# Side-Chain Changes Across a Minibinder Interface with the Lasso Peptide Biosynthesis B2 Protein

The target is the lasso peptide biosynthesis B2 protein from Corynebacterium cystitidis.

Target sequence: MSSFRMFIPRFDFKSHYTSIPAVLLARLLALLPPKFLEVLMRMLSAGTGEIGNKDLEEIHSKVTSCAPRLAGWRGCLPRSIAICLIARGKGCWPDRWAAGARFEAPFAAHAWVENRGEVIAENCGYSAYVPLLTADRGR

Starting minibinder, 64 residues: MKFSKIYKKKFNKIAKKNGNPKLIKKVKNIIEYLNEVEEEIDDIADITEARFSFEIGIIYAEKQ

Computed backbone of the complex, before any changes:
């Protein structure tokens, strides 16, 4: 019984299976007009539970390993969506998915995930960006 | 690609209707950013990000 488990590492295969479909779907959803995307993300956030920052950072790592193009600044929208989709698959949602803009010149747009007062795995200064679109857990 | 021209027209219409000098300044900053984004478009992923940026900019301008 125990020996047959040693030949097929479940953890590695499971990690790939959950990340690849979510990344593909996130790239498709990123094509939607942002106002429609907000409505859809709010619907997906309904009926979900809390998730820890460490788990969200692990999901971020899985997404960027699966699709390295999503690791950069220009990948922020599909990256943020994929993180939320993977969390949704676990019955969870971060405190907030957001898209917004920086107040000061030069203007810039960004999409990100917030949890427990922190922006997860992003190098942008959270305080510089105003959330204009949000999908919060439980709403 | 010339889709930035369409978005620039939308921004200018919003600024003219509002008449707010603070919004007009912000619209100029958004247009400057859009010019830079359009110059950097190389593939379909860049087009998706540019469109996202333009649409967020419109939402921002509408809320001012």
């Amino acid at each position: 019984m125990s020996s047959f488990r040693m030949f097929i590492p479940r953890f590695d295969f499971k990690s790939h299976y959950t990340s690849i479909p979510a990344v593909l779907l996130a790239r498709l959803l990123a094509l939607l007009p942002p106002k429609f995307l907000e409505v859809l993300m709010r619907m997906l956030s309904a009926g979900t539970g809390e998730i820890g920052n460490k788990d969200l950072e692990e999901i971020h790592s899985k997404v960027t390993s699966c699709a390295p193009r999503l690791a950069g600044w220009r990948g922020c929208l599909p990256r943020s969506i994929a993180i939320c989709l993977i969390a949704r698959g676990k019955g969870c949602w971060p405190d907030r998915w957001a898209a917004g803009a920086r107040f000061e010149a030069p203007f810039a747009a960004h999409a990100w995930v917030e949890n427990r007062g922190e922006v997860i795995a992003e190098n942008c200064g959270y305080s510089a960006y105003v959330p204009l679109l949000t999908a919060d857990r439980g709403r | 690609m010339k889709f930035s021209k369409i978005y620039k027209k939308k921004f200018n219409k919003i600024a003219k209707k509002n008449g707010n000098p603070k919004l007009i300044k912000k619209v100029k900053n958004i247009i400057e950013y859009l010019n830079e984004v359009e110059e950097e478009i190389d593939d379909i992923a860049d087009i998706t990000e540019a469109r996202f940026s333009f649409e967020i900019g419109i939402i921002y301008a509408e809320k001012q």

The structures and binding effects described here are all computed estimates, and only experiments could confirm them.

## The arginine side of the interface

The first variant carried Ala45→Asp, at the start of binder helix 3, and ranked about the same as the parent sequence, which stayed unchanged. Ala45 had only grazed the target's Arg69. In the model, Asp45 formed salt bridges with two target arginines, Arg27 and Arg69. An acid suits this basic patch by charge, yet the added pairing brought no predicted gain, and the contacts do not show why.

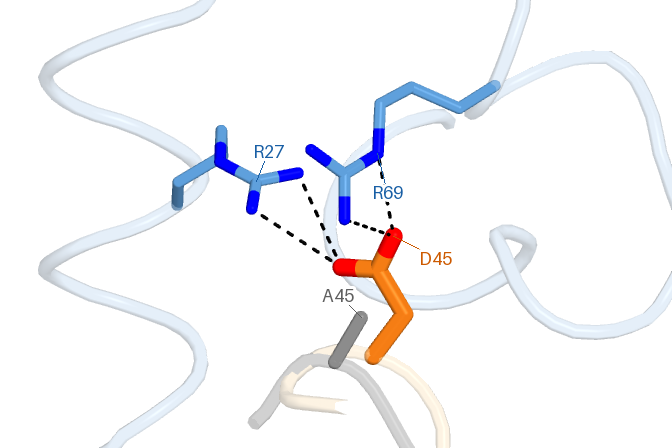
Close-up of Ala45→Asp near target residues Arg27 and Arg69, with the old side chain in gray, the new one in orange and the target's residues in blue. These views use one predicted model apiece and draw its polar contacts as dashes; the text goes by what most predictions agree on, which may be fewer bonds.

Val37→Glu, in binder helix 2, also ranked about the same, and the parent sequence was kept. Val37 had made no lasting contact with the target, and Glu37 came only marginally close to the target's Arg74. The likely reason for the flat result is that the new charge sat too far from the arginine to matter much.

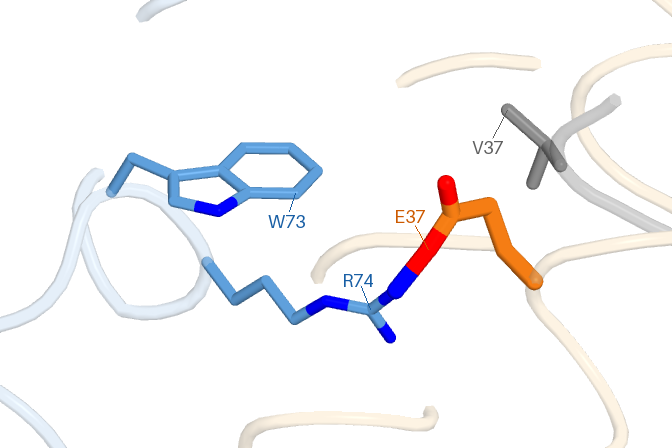
Close-up of Val37→Glu, with target residues Trp73 and Arg74.

## The strand surface and the Phe103–Phe107 loop

Next came Ile56→Ala, in the middle of binder helix 3. This variant ranked worse, so Ile56 was retained. In the parent sequence, Ile56 lay against Gly100, Ala109 and Leu133 on the target's strands. The model gave no trustworthy placement for the variant, so its contacts cannot be compared. Alanine is much smaller than isoleucine, and the loss of nonpolar bulk probably explains the drop.

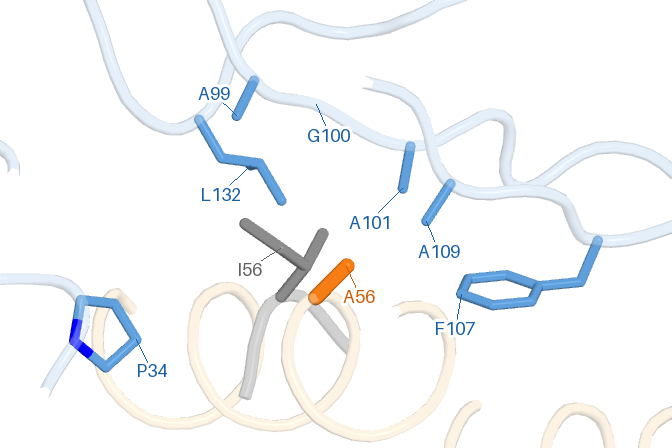
Close-up of Ile56→Ala, with target residues Pro34, Ala99, Gly100, Ala101, Phe107, Ala109 and Leu132.

The variant Glu40→Asp + Phe52→Tyr + Ile59→Thr + Tyr60→Phe ranked worse than the parent sequence and was not carried forward. Before the changes, binder Glu40 paired with the target's Arg74, Phe52 covered Leu77, Ala99, Ala109 and His110, Ile59 touched Lys35, Leu132 and Leu133, and Tyr60 met Phe103. No reliable pose came out for the variant. Two of the changes, at 52 and 59, put a hydroxyl group where the binder had been purely nonpolar, which may have suited this greasy surface poorly, but the four effects cannot be separated.

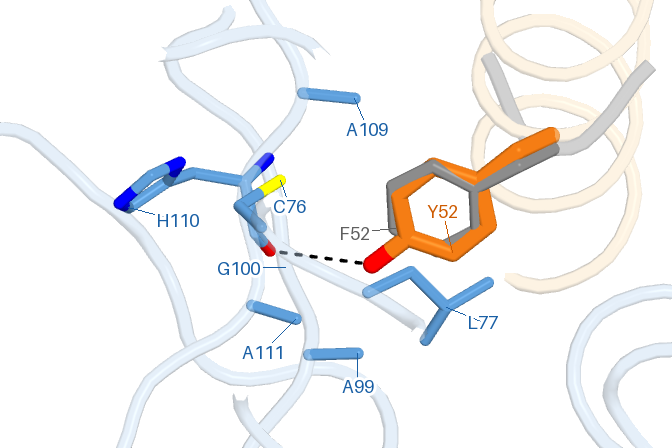
Close-up of Phe52→Tyr, with target residues Cys76, Leu77, Ala99, Gly100, Ala109, His110 and Ala111.

Tyr33→Phe + Val37→Glu + Glu55→Gln was another combined variant, and it too ranked worse; the parent sequence stood. Tyr33, in helix 2, had rested on the target's Phe107 and Ala108, while Glu55, in helix 3, had touched Pro34. The modelled position was again too uncertain to read contacts from. Val37→Glu had made no difference alone, so the drop more likely came from the other two changes or from the combination. The contacts cannot say which.

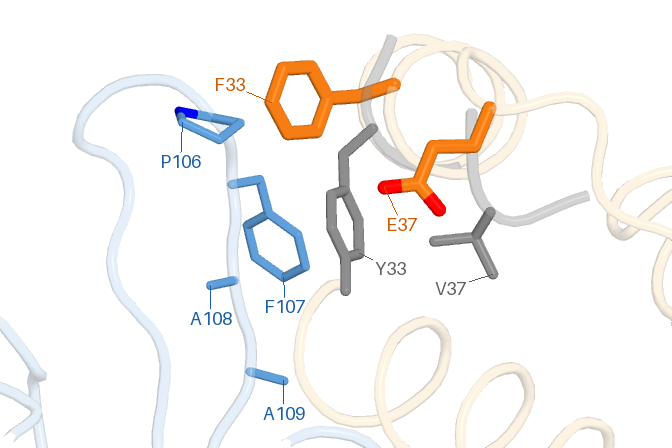
Close-up of Tyr33→Phe and Val37→Glu, with target residues Pro106, Phe107, Ala108 and Ala109.

With Asn29→Asp + Tyr33→Phe + Tyr60→Leu, the variant ranked worse, and none of its changes was adopted. Asn29 had sat at the fringe of the target's Ala105 and Phe107, Tyr33 had covered Phe107 and Ala108, and Tyr60 had met Phe103. All three positions therefore face the same loop or its edge. No dependable pose was predicted, which leaves the cause open and gives no basis for blaming any one change.

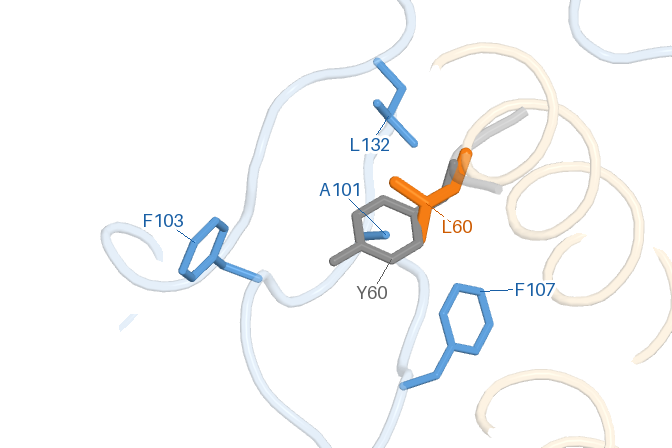
Close-up of Tyr60→Leu, with target residues Ala101, Phe103, Phe107 and Leu132.

## Around Arg74

Asp46→Gln, in binder helix 3, ranked about the same as the parent sequence, which kept its aspartate. Asp46 had formed a salt bridge with the target's Arg74. Gln46 is uncharged and lost that pairing, but still lay against the same arginine. Binder Glu40 and Glu49 also contacted Arg74 in the parent sequence, which may be why losing one charge cost so little.

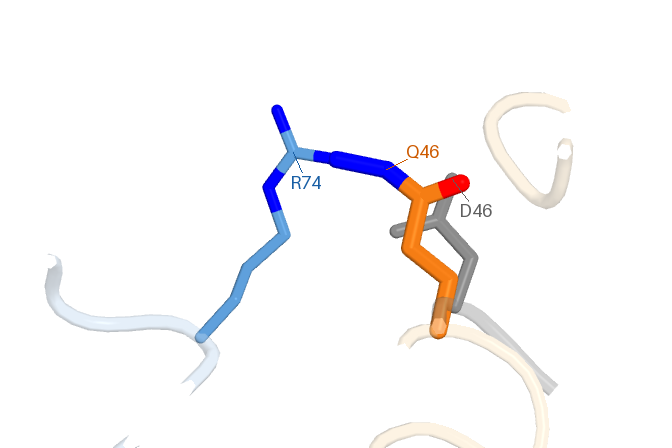
Close-up of Asp46→Gln, with target residue Arg74.

Glu40→Asp was then modelled by itself. It ranked about the same, and Glu40 stayed in the parent sequence. The shorter aspartate kept its charge but no longer held a lasting contact with the target's Arg74, where glutamate had made a salt bridge. That loss was evidently tolerable in the prediction. It also suggests that this change alone did not sink the earlier four-change variant.

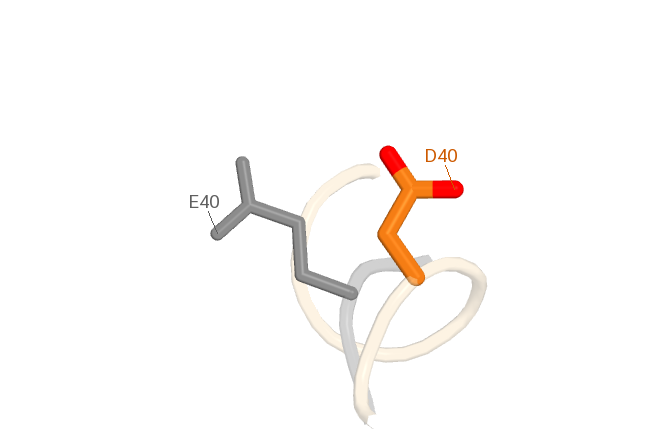
Close-up of Glu40→Asp, with the old binder laid onto the new pose; no target residue is close enough to be drawn.

## Trp73 and the far end of helix 3

The variant Lys25→Ala + Glu49→Tyr + Glu55→Gln + Tyr60→Leu ranked far better than its parent and became the new parent sequence. Glu49 had touched only the target's Arg74. Tyr49 reached Trp73, Arg74, Cys76 and Ala109, with side-chain hydrogen bonds to Trp73 and to the backbone of Ala109. Leu60 touched Phe103, Phe107 and Leu132, where Tyr60 had met Phe103 alone. Gln55 stayed on Pro34, and residue 25 touched nothing before or after.

Elsewhere, Lys63 gained Leu132 and Gln64 gained Phe103, while Ile59 lost Lys35 and Leu133, and Glu62 lost its salt bridge with Lys35. Tyrosine's mix of aromatic surface and hydroxyl fits the richest set of new contacts, but the four changes arrived together and the gain cannot be assigned to one.

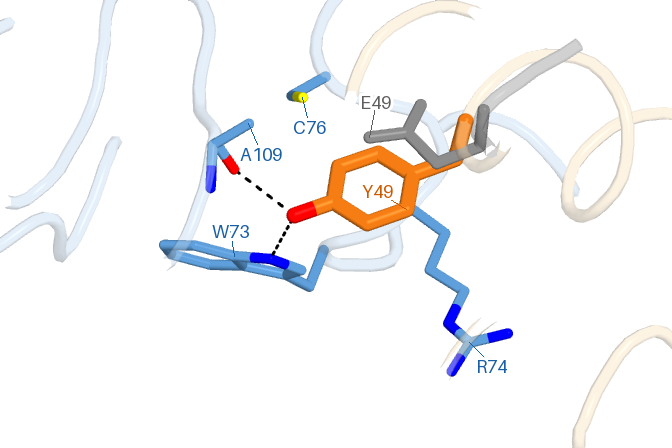
Close-up of Glu49→Tyr, with target residues Trp73, Arg74, Cys76 and Ala109.

## Arg27 and Pro34

Ala45→Asp was modelled again, now in the new parent sequence. This time the variant ranked better, and Asp45 was carried forward. Ala45 had only brushed the target's Arg69 and Arg74; Asp45 made a salt bridge with Arg27, and nearby Thr48 gained contact with Leu31. Opposite charges plausibly account for the benefit. Why the same change counted here and not in the starting design is not clear from the contacts.

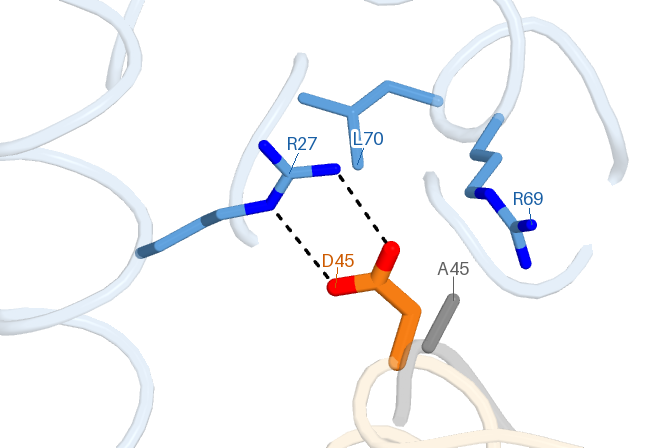
Close-up of Ala45→Asp in the later parent sequence, with target residues Arg27, Arg69 and Leu70.

Gln55→Glu restored the original residue at this helix 3 position. The variant ranked about the same, so Gln55 remained. Either side chain lay against the target's Pro34, and the only other shift was at binder Ile59, which exchanged Pro34 for Lys35. Proline's side chain carries no charge, which may be why the charge at position 55 made little difference. By this comparison, Glu55→Gln was probably not the main source of the earlier large gain.

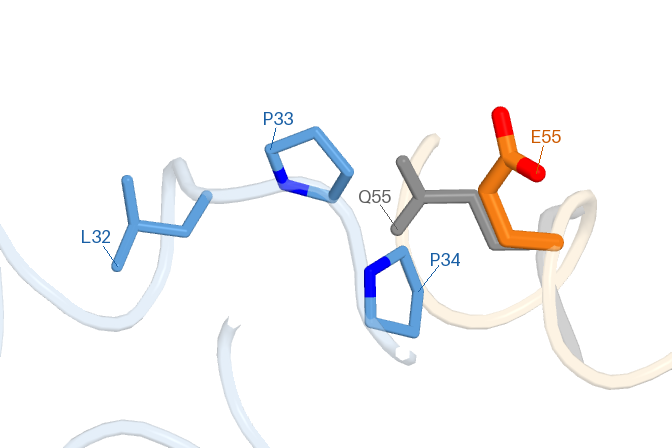
Close-up of Gln55→Glu, with target residues Leu32, Pro33 and Pro34.

## Phe107, Trp73 and the adjoining strand

Tyr33→Ile, in helix 2, ranked far worse, and the parent sequence kept Tyr33. The tyrosine had covered the target's Phe107 and Ala108, whereas Ile33 held no lasting contact. Binder Lys26 and Gln64 also came away from Phe103. Isoleucine is nonpolar but has no aromatic ring, and the missing ring is the likely reason for the loss.

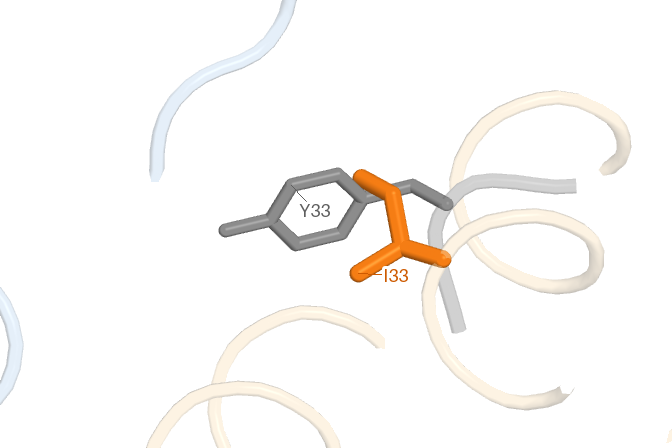
Close-up of Tyr33→Ile, with the old binder laid onto the new pose; no target residue is close enough to be drawn.

Tyr33→Phe + Asn35→Asp + Ile44→Ala ranked better, and all three changes entered the parent sequence. Phe33 kept the contacts with target Phe107 and Ala108, so the ring appears to matter more here than the hydroxyl. Residues 35 and 44 touched nothing on the target before or after, and Tyr49 lost its packing against Trp73 while keeping the hydrogen bond. The contacts therefore do not explain the improvement, which belongs to the set as a whole.

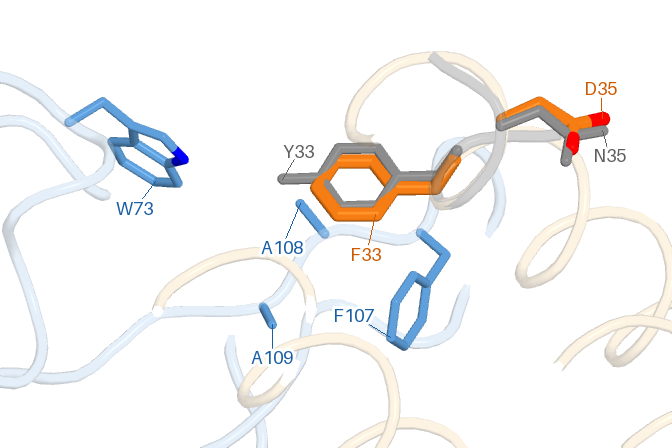
Close-up of Tyr33→Phe and Asn35→Asp, with target residues Trp73, Phe107, Ala108 and Ala109.

Tyr49→His was a single change in helix 3. It ranked far worse, leaving Tyr49 in place. His49 still touched the target's Arg74 but lost Cys76, Ala109 and both side-chain hydrogen bonds, to Trp73 and to the backbone of Ala109. The backbone of binder Val37 also lost a hydrogen bond to Arg74, and Ile56 lost Ala99. Histidine is smaller than tyrosine and lacks its hydroxyl, which probably left it unable to replace these contacts. The result singles out Tyr49 as important in this sequence.

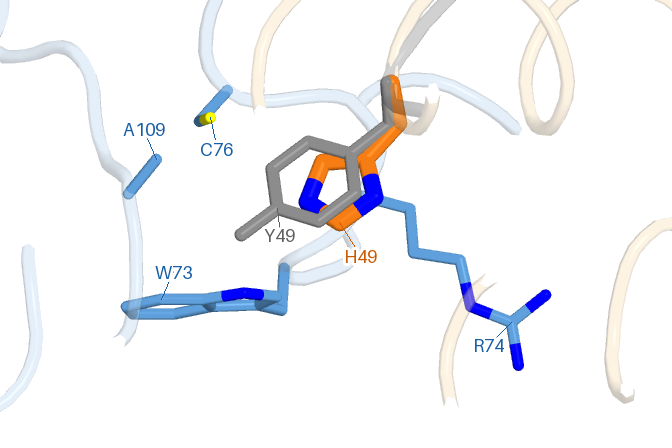
Close-up of Tyr49→His, with target residues Trp73, Arg74, Cys76 and Ala109.

Asn29→Asp, now on its own in helix 2, ranked better, and Asp29 joined the parent sequence. Asn29 had hardly reached the target's Ala105 and Phe107. Asp29 settled against Ala105, Pro106 and Phe107, and its side chain formed a hydrogen bond to the backbone of Phe107. Tyr49 also regained its packing against Trp73. The new hydrogen bond is a reasonable explanation for the gain. With this step, the three changes that had ranked worse together in the starting design were all present in the parent sequence, a sign of how strongly their effect depends on the surrounding residues.

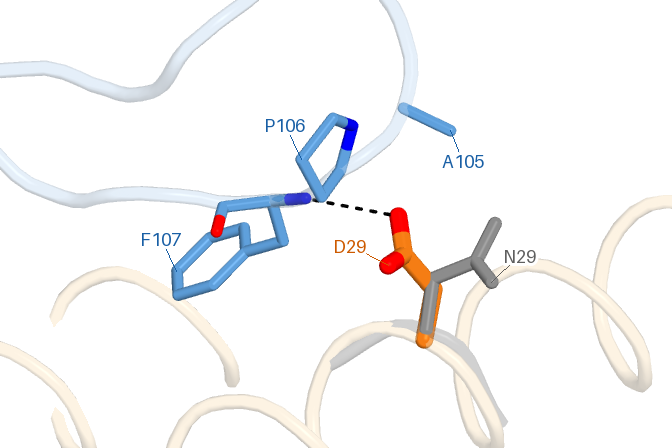
Close-up of Asn29→Asp, with target residues Ala105, Pro106 and Phe107.

## Helices 2 and 3 together

Asp29→Leu + Ile41→Trp + Tyr49→Glu + Ile56→Leu ranked far worse, and the parent sequence was left as it was. Leu29 lost the Ala105–Phe107 contacts and the hydrogen bond, touching Phe103 instead. Trp41 gained contact with the target's Arg74. Glu49 kept Arg74 and hydrogen-bonded to the backbone of Leu77, but gave up Trp73, Cys76 and Ala109. Leu56 lost Ala101, Phe107 and Ala109 while gaining Pro34, Leu132 and Leu133. Losing the polar contacts of Asp29 and Tyr49 probably hurt, though the shares of the four changes are unknown.

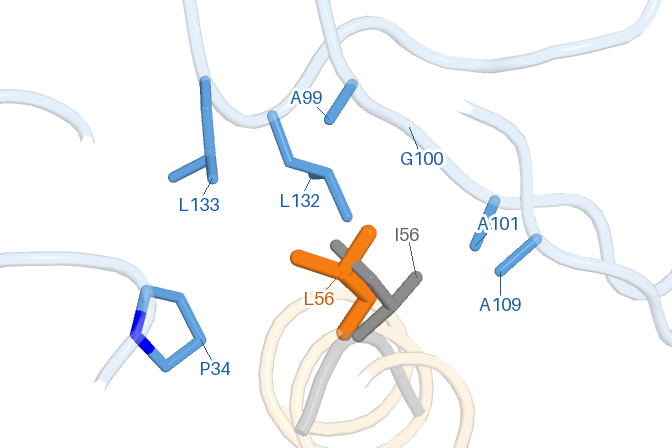
Close-up of Ile56→Leu, with target residues Pro34, Ala99, Gly100, Ala101, Ala109, Leu132 and Leu133.

Ile31→His, in helix 2, ranked far worse and was not adopted. Residue 31 touched no target residue in either form. Around it, binder Ile56 lost Phe107 and Lys63 lost Leu132, while Lys26 gained Phe103 and Glu40 gained contact with Arg74. A polar histidine in place of a greasy isoleucine may have disturbed the binder's own packing, but the contacts do not settle this.

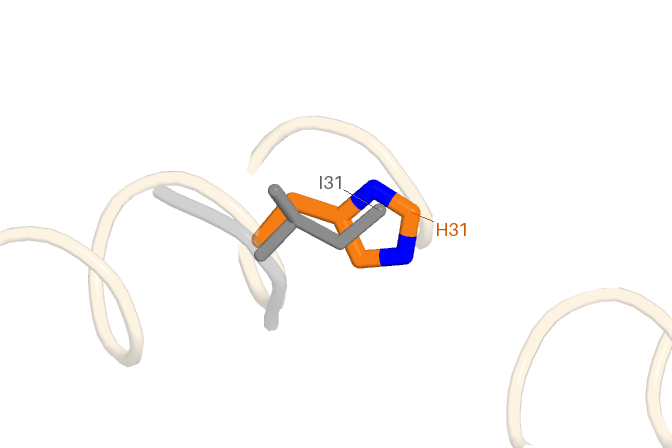
Close-up of Ile31→His; no target residue is close enough to be drawn.

## The complete design and what this target wants from a binder

The best design overall was the parent sequence that already held Asp29, and it ranked far better than the starting design.

Best design: MKFSKIYKKKFNKIAKKNGNPKLIAKVKDIIEFLDEVEEEIDDADDITYARFSFQIGIILAEKQ

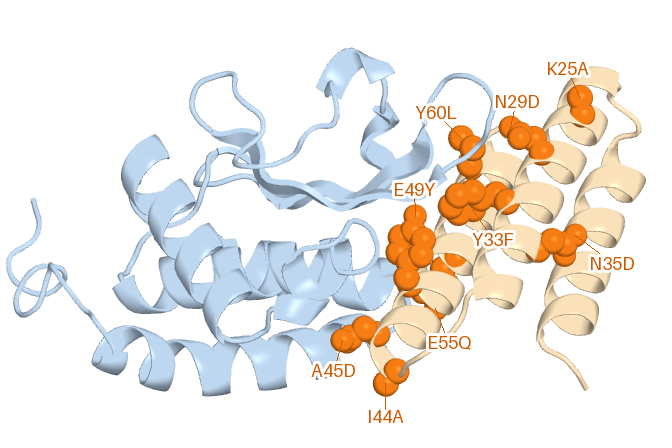
The whole final complex, with the target in pale blue, the binder in pale orange and the side chains that differ from the start as orange spheres.

The predictions favor a tyrosine at binder position 49, where it can meet the target's Trp73, Arg74, Cys76 and Ala109. Histidine there was strongly disfavored, and glutamate appeared in a variant that fell just as far, though alongside other changes. At position 33, they favor an aromatic ring against Phe107 and Ala108. Phenylalanine was accepted in one improved set but also appeared in two poorer ones, while isoleucine alone was much worse.

Acids are favored at two places. Asp29 suits the loop at Phe107, and Asp45 suits Arg27, although both depended on context: each did nothing useful when first modelled in the starting design, Asp29 as part of a set. Around Arg74, single losses at positions 40 and 46 were tolerated in the starting design, so no one acid there looks essential.

Position 56 needs nonpolar bulk against the strands, since alanine ranked worse; whether leucine can serve is unresolved. Leu60 belongs to the best design and faces Phe103, Phe107 and Leu132 or part of that group, but its own contribution was never isolated. Position 55 accepts glutamine or glutamate beside Pro34.

What the predictions advise against is trimming Ile56, removing the ring at 33, replacing Tyr49, or placing histidine at position 31, which matters despite touching nothing on the target. They also favor retesting a change once its surroundings have altered, because its effect may not stay the same.